Tuning a minibinder against a DUF5615 domain-containing protein

A tryptophan in a loop at the end of the target chain is the most distinctive residue of this site. It shares the surface with an arginine, a phenylalanine and a helix rich in alanines. The target is a DUF5615 domain-containing protein from Acidimicrobiia, and the binder is a 63-residue minibinder that meets it with two helices. Every structure and binding effect described here is computed rather than measured.

Target sequence: MRWLLDEMLPPATAAELRNLGHDATTVVETGLGGSDDAAVYEAAREHGRVIVTEDFADYAALAAHSQAADEQPATIVFVRKQCHPRGSALGPALARQLHTWAVDNAVPYPGVHWP

Starting binder sequence: SRQALINERDGLREAMQELRDFIKKYRESPEAGSRKVQKKIQFLQNLHAHLERMLRRVIRALQ

Computed backbone of the complex, before any changes:
Amino acid sequence: MRWLLDEMLPPATAAELRNLGHDATTVVETGLGGSDDAAVYEAAREHGRVIVTEDFADYAALAAHSQAADEQPATIVFVRKQCHPRGSALGPALARQLHTWAVDNAVPYPGVHWP
Amino acid sequence: SRQALINERDGLREAMQELRDFIKKYRESPEAGSRKVQKKIQFLQNLHAHLERMLRRVIRALQ
Repeated sequence: MRWLLDEMLPPATAAELRNLGHDATTVVETGLGGSDDAAVYEAAREHGRVIVTEDFADYAALAAHSQAADEQPATIVFVRKQCHPRGSALGPALARQLHTWAVDNAVPYPGVHWP
Repeated sequence: SRQALINERDGLREAMQELRDFIKKYRESPEAGSRKVQKKIQFLQNLHAHLERMLRRVIRALQ
């Protein structure tokens, strides 16, 4: 699956997803570091990447705006760090959650997902 | 683990409250009768219903 990880997520998550055979990149690696959520959202829509983020409110509002404009929303997967181990184990744990979700959702509907 | 389920329950409740706040804001806007705002409300209501189903599963798992 093609992923775009929010800059608040551990870099190890993207690295582990790549080890699992995904096309994963981060907001920082794409040169969008420090960009607002709307710019990240539009880049993901245009490049067919699934966004991974903890910022539920802002991305849910962006998806609703796309729907109201009769545009296909970006695909967004919402993660919660608090549901996972702390420290160096966090990155790999998130990557395995996302990998399992992608195996079960090879062609995910556009919009917001809670894995 | 039980703690992971508790954290998921609390996260779902917070997300659902955020959705209700957005829906209220759109319903109270001057443009609430417009087709675009109604589509935003419907999208957020559908998402809220999805999260509510997930919350019920988590609460059941905690019993």

Each candidate is made from the reference, meaning the best design so far, and is compared with it. Mutations are always in the binder.

Binder K36, on helix 2, only grazes target A68. Is K36Y beneficial, detrimental or neutral? It is predicted to be beneficial and joins the reference. The tyrosine hydrogen-bonds to target H65 and lies against A68 and A69. Its ring probably covers these small side chains better than a flexible lysine can.

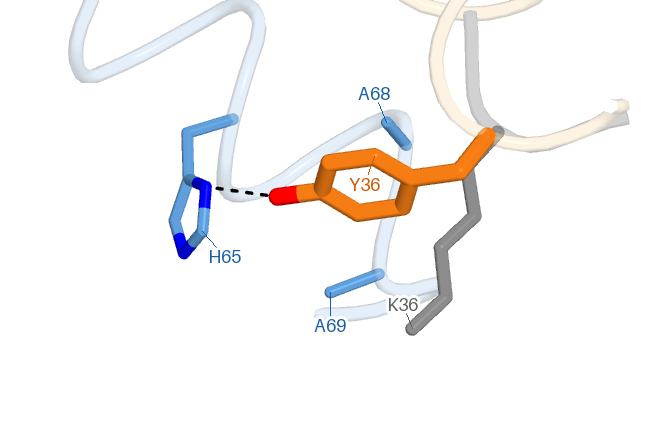
K36Y beside target H65, A68 and A69, with the old side chain gray, the new one orange and target residues blue. The close-ups each come from a single predicted structure, whose polar contacts are dashed; the text follows the consensus of the predictions, so the two can differ.

Binder L47, on helix 2, rests against target F56 and V112. Is L47M harmful or helpful? Harmful, the prediction says, so leucine stays. Methionine keeps both partners and also reaches target A60, so the contacts do not explain the loss. A more flexible chain may cost more to hold in place.

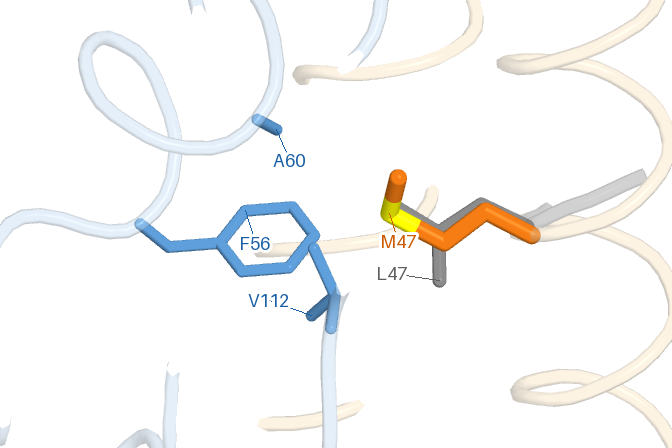
L47M with target F56, A60 and V112.

Binder H50, on helix 2, has no lasting contact with the target. In which direction does H50R push predicted binding? Upward, and the mutation is kept. Arginine lies against target Y109 and hydrogen-bonds to it, suggesting that its length spans a gap that histidine cannot.

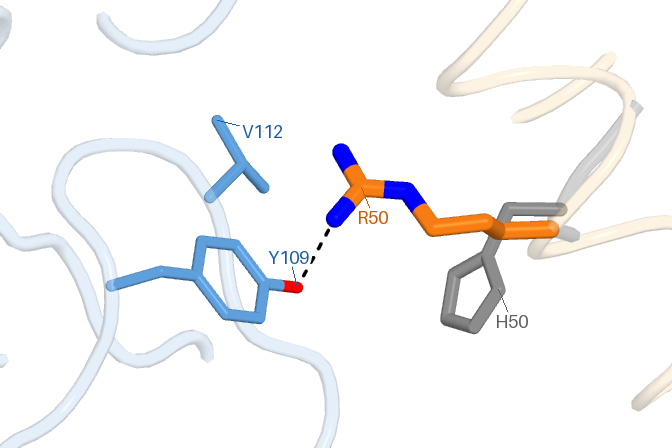
H50R with target Y109 and V112.

Binder F43, on helix 2, covers target A63, A64 and Q67. Is F43I likely to harm binding? Yes, harm is predicted, and the reference stands. Isoleucine keeps target A64 and Q67 but trades A63 for A68. Binder Y36 and K39 gain hydrogen bonds to the target backbone, yet these do not compensate. A flat ring probably fits this shallow surface better than a branched chain.

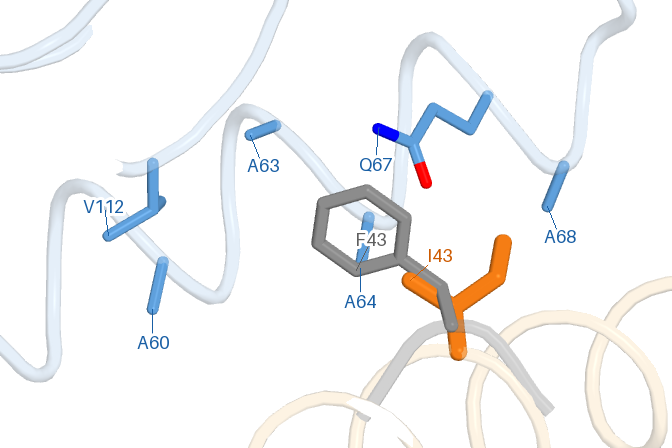
F43I with target A63, A64, Q67 and A68.

Binder L47 meets the nonpolar target residues F56 and V112. Does L47Q deserve priority when choosing binders to make? No, predicted binding falls, and the candidate is set aside. Glutamine hydrogen-bonds to the backbone of target V112 but gives up leucine's packing. Binder E8 also loses its polar links to target R80 and W114, and binder R50 its hydrogen bond to target Y109. An amide seems a poor exchange for nonpolar contact here.

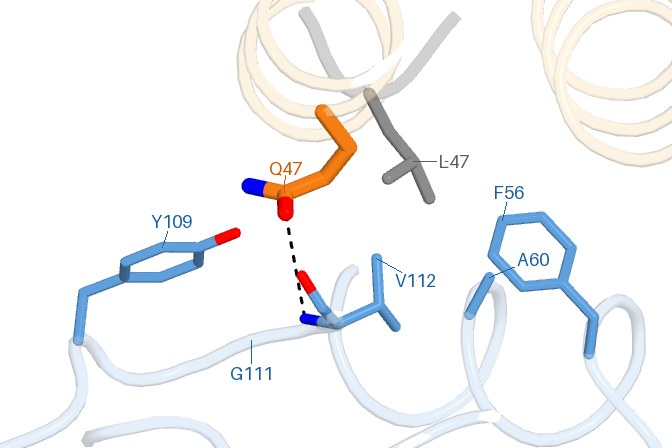
L47Q with target F56, Y109 and V112.

On helix 1, binder N7 hydrogen-bonds to the backbone of target Q82, and binder L19 touches target F56. Does N7I+L19A bring a gain in affinity? No, predicted affinity is about the same, and neither mutation is kept. Isoleucine sits against target Q82 and C83, while alanine falls out of contact. Binder E18 now touches target F56, so gains and losses may cancel, though the separate effects are unknown.

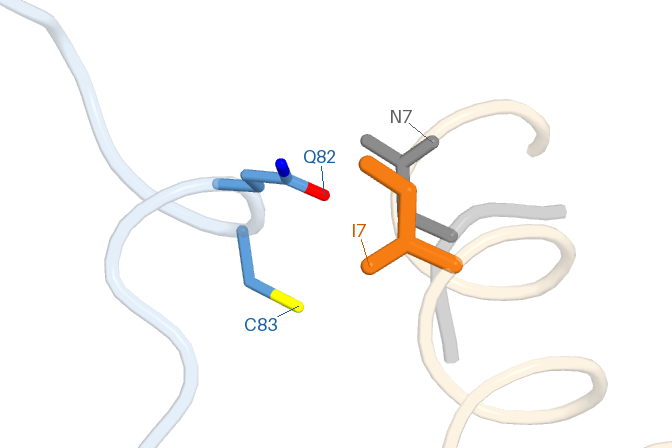
N7I with target Q82 and C83.

Binder A15, on helix 1, sits against target F56 and W114. Does A15Q count as beneficial, detrimental or neutral? Beneficial, by computation, and the reference now carries K36Y+H50R+A15Q. Glutamine stays against target F56 and hydrogen-bonds to R80 and W114. Binder E8 and L12 lose contact with that tryptophan, while binder R50 gains it. The likely advantage is a side chain that satisfies polar groups with its tip while its stem still covers an aromatic ring.

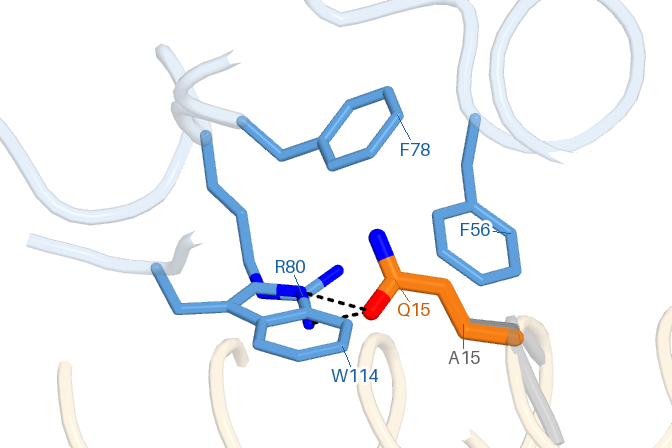
A15Q with target F56, F78, R80 and W114.

On helix 1, binder E8 forms a salt bridge with target R80, and the backbone of binder G11 hydrogen-bonds to the same arginine. Is E8Y+G11L harmful or helpful? Very harmful, according to the prediction, and both mutations are dropped. Tyrosine only brushes target C83, leucine presses against R80, and binder Q15 loses its hydrogen bond to that arginine. Stripping a charged group of its polar partners is a plausible cause, but neither mutation can be blamed alone.

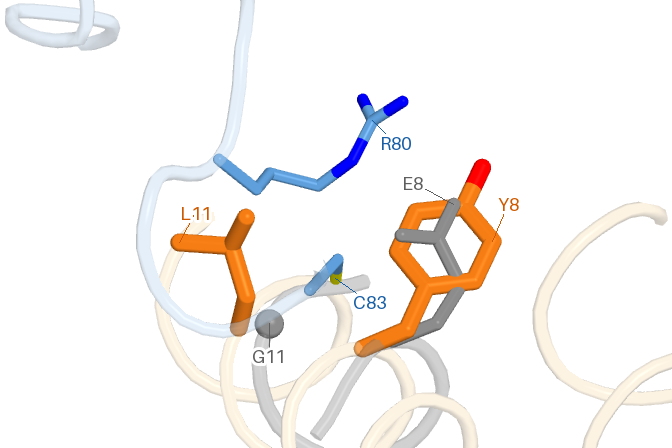
E8Y+G11L with target R80 and C83.

Binder F43 still covers target A63, A64 and Q67 now that the reference includes A15Q. Which way does F43I push predicted binding in this setting? Steeply downward, so phenylalanine stays. Isoleucine again exchanges target A63 for A68, and added packing by binder Y36 and L47 does not rescue it. A loss in both backgrounds strengthens the case for a ring here.

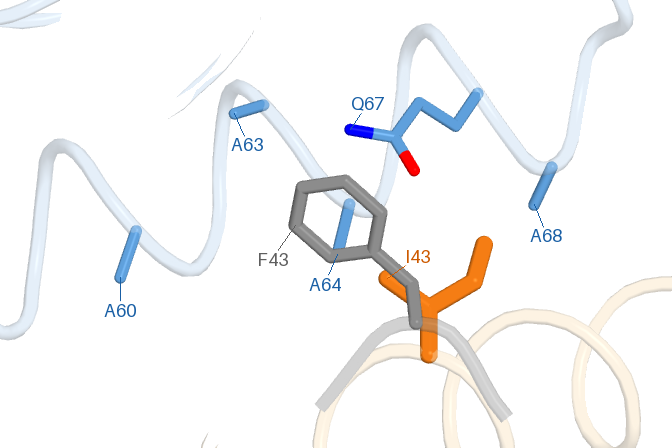
F43I with target A60, A63, A64, Q67 and A68.

Binder E8 pairs with target R80, and binder L47 now rests on target V112. Is E8S+L47A likely to be harmful? Yes, a large loss is predicted, and the reference is unchanged. The candidate cannot be placed reliably on the target, so its contacts are unknown. Shortening both side chains presumably removes a salt bridge and nonpolar packing together.

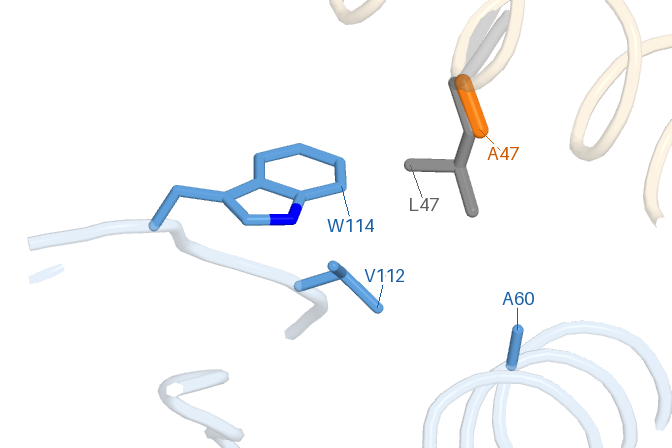
L47A, with the candidate laid onto the reference's pose, beside target A60, V112 and W114.

Binder L51, on helix 2, leans on target W114. Should L51Y be a priority for making? No, predicted binding falls sharply, and leucine is retained. The modelling yields no dependable arrangement of the two chains. One possibility is that the space beside the tryptophan cannot take a larger, rigid ring with a polar tip.

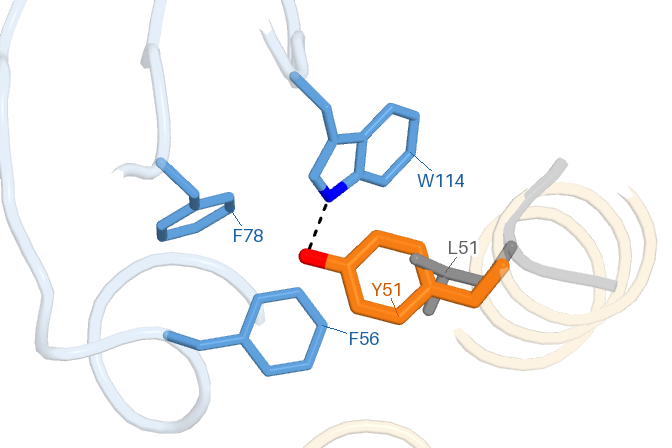
L51Y with target F56, F78 and W114.

Binder E8 offers its negative charge to target R80. Is E8D a gain-of-affinity mutation? No, it greatly reduces predicted affinity and is discarded. The binder adopts a different pose, in which aspartate hydrogen-bonds to target Y109, H113 and the backbone of W114. Aspartate keeps the charge but is one carbon shorter, so reach may matter. New hydrogen bonds in a changed pose need not mean a better interface.

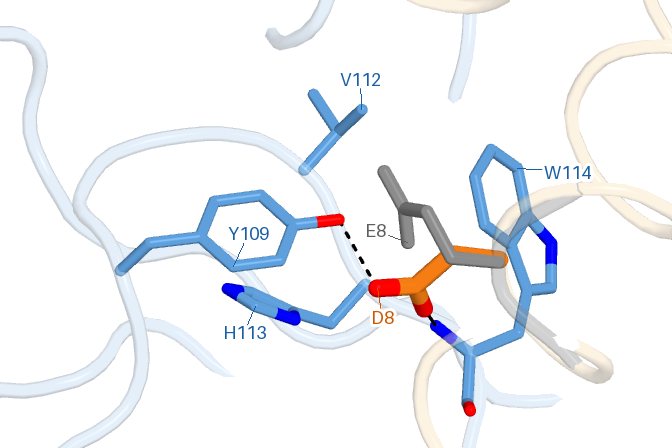
E8D, with the old binder laid onto the new pose, beside target Y109, V112, H113 and W114.

Binder Q15 touches target F56 and hydrogen-bonds to R80 and W114. Does Q15W harm or help? It is predicted to do great harm, so glutamine remains. The new tryptophan contacts target F56, F78 and R80, but the hydrogen bonds disappear, as does the packing of binder N7 against target Q82. Bulk apparently cannot replace a well-placed amide.

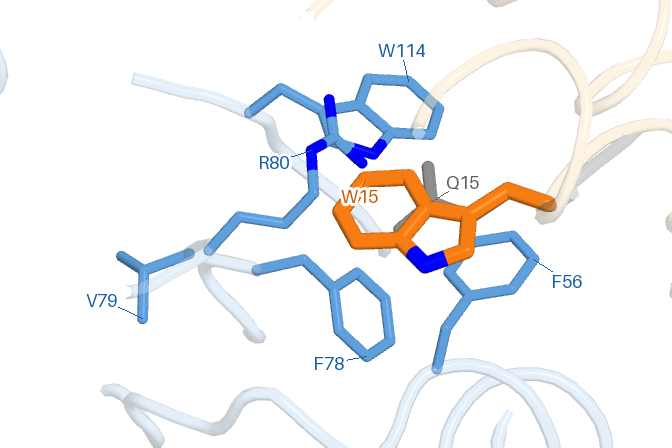
Q15W with target F56, F78, R80 and W114.

On helix 2, binder R35 just skims target D70, while binder K39 forms a salt bridge with it and touches target A68. Where does R35F+K39H move predicted binding? Downward, and the pair is not kept. Phenylalanine finds no stable partner, and histidine retains only target A68. The missing salt bridge is a likely cause, although the mutations are not tested separately.

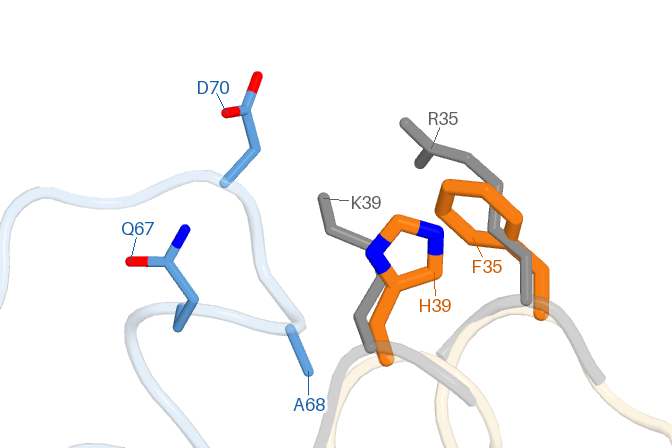
R35F+K39H with target Q67, A68 and D70.

Binder E18, on helix 1, lies against target A57. Is E18Q likely to hurt binding? No, it is predicted to be about neutral, and the reference stays as it is. Glutamine makes the same contact, which suggests that the charge here matters little.

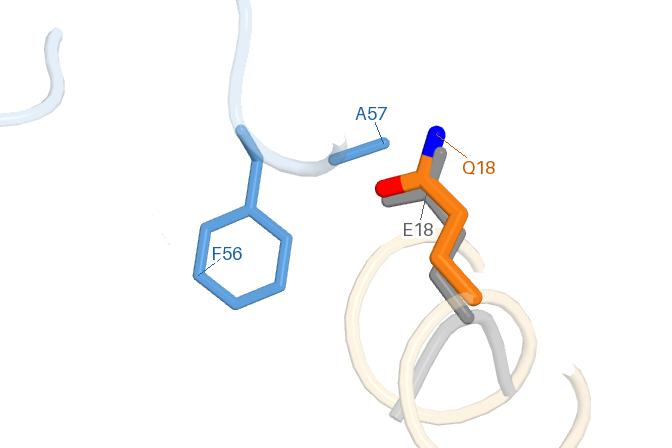
E18Q with target F56 and A57.

Binder E18 touches target A57, and binder L44, on helix 2, touches target A64. Is E18Q+L44F worth prioritizing? Yes, predicted binding rises, and both mutations enter the reference. Glutamine shifts onto target F56, while phenylalanine spans A61 and A64. Since E18Q alone is about neutral, L44F probably supplies the gain by covering more of the alanine-rich helix, though the two may cooperate.

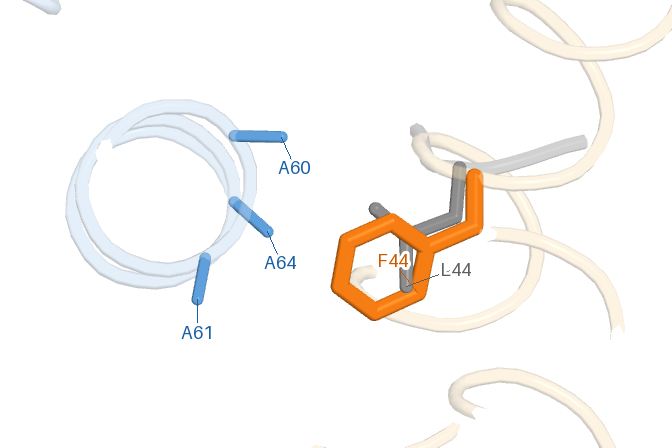
L44F with target A60, A61 and A64.

Binder F43 lies across target A63, A64 and Q67. Is F43Y best called beneficial, detrimental or neutral? Roughly neutral in the prediction, so it is not adopted. Tyrosine keeps the same partners. The ring seems to do the work, with the hydroxyl adding little.

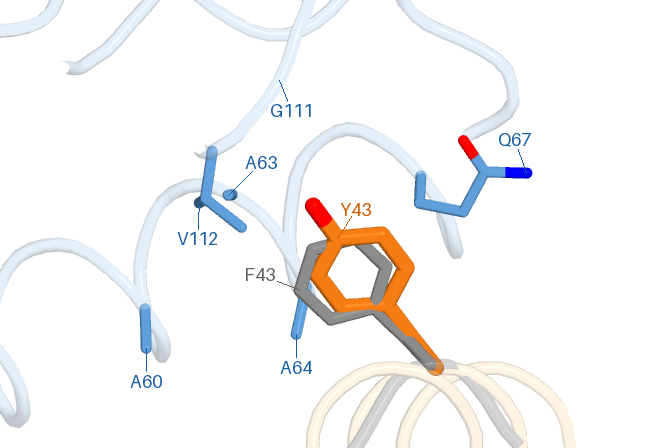
F43Y with target A63, A64 and Q67.

The best design overall carries A15Q+E18Q+K36Y+L44F+H50R. It is predicted to bind far better than the start, and its interface is modelled with confidence.

Final binder sequence: SRQALINERDGLREQMQQLRDFIKKYRESPEAGSRYVQKKIQFFQNLHARLERMLRRVIRALQ

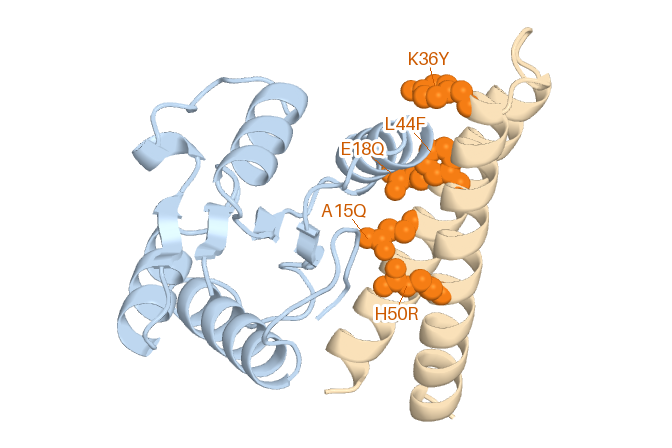
The final complex, with the target pale blue, the binder pale orange and the side chains that differ from the start as orange spheres.

Along the target's alanine-rich helix, the predictions favor aromatic binder side chains: tyrosine at 36, phenylalanine or tyrosine at 43, and probably phenylalanine at 44. Near target V112 and W114 they favor leucine at binder positions 47 and 51. Binder F22 and M54 add packing but are never varied.

Polar positions appear to need both the matching group and enough reach. The predictions favor binder Q15 for target R80 and W114, binder R50 for target Y109, and probably binder K39 for target D70. They also favor keeping binder E8, since every candidate that changes it fares far worse, even though it has no steady contact in the final model. Binder position 18 accepts glutamate or glutamine.

The binder changes to avoid, on these predictions, are isoleucine at 43, methionine or glutamine at 47, tryptophan at 15, tyrosine at 51 and aspartate at 8, along with combinations that deprive target R80 or D70 of polar partners.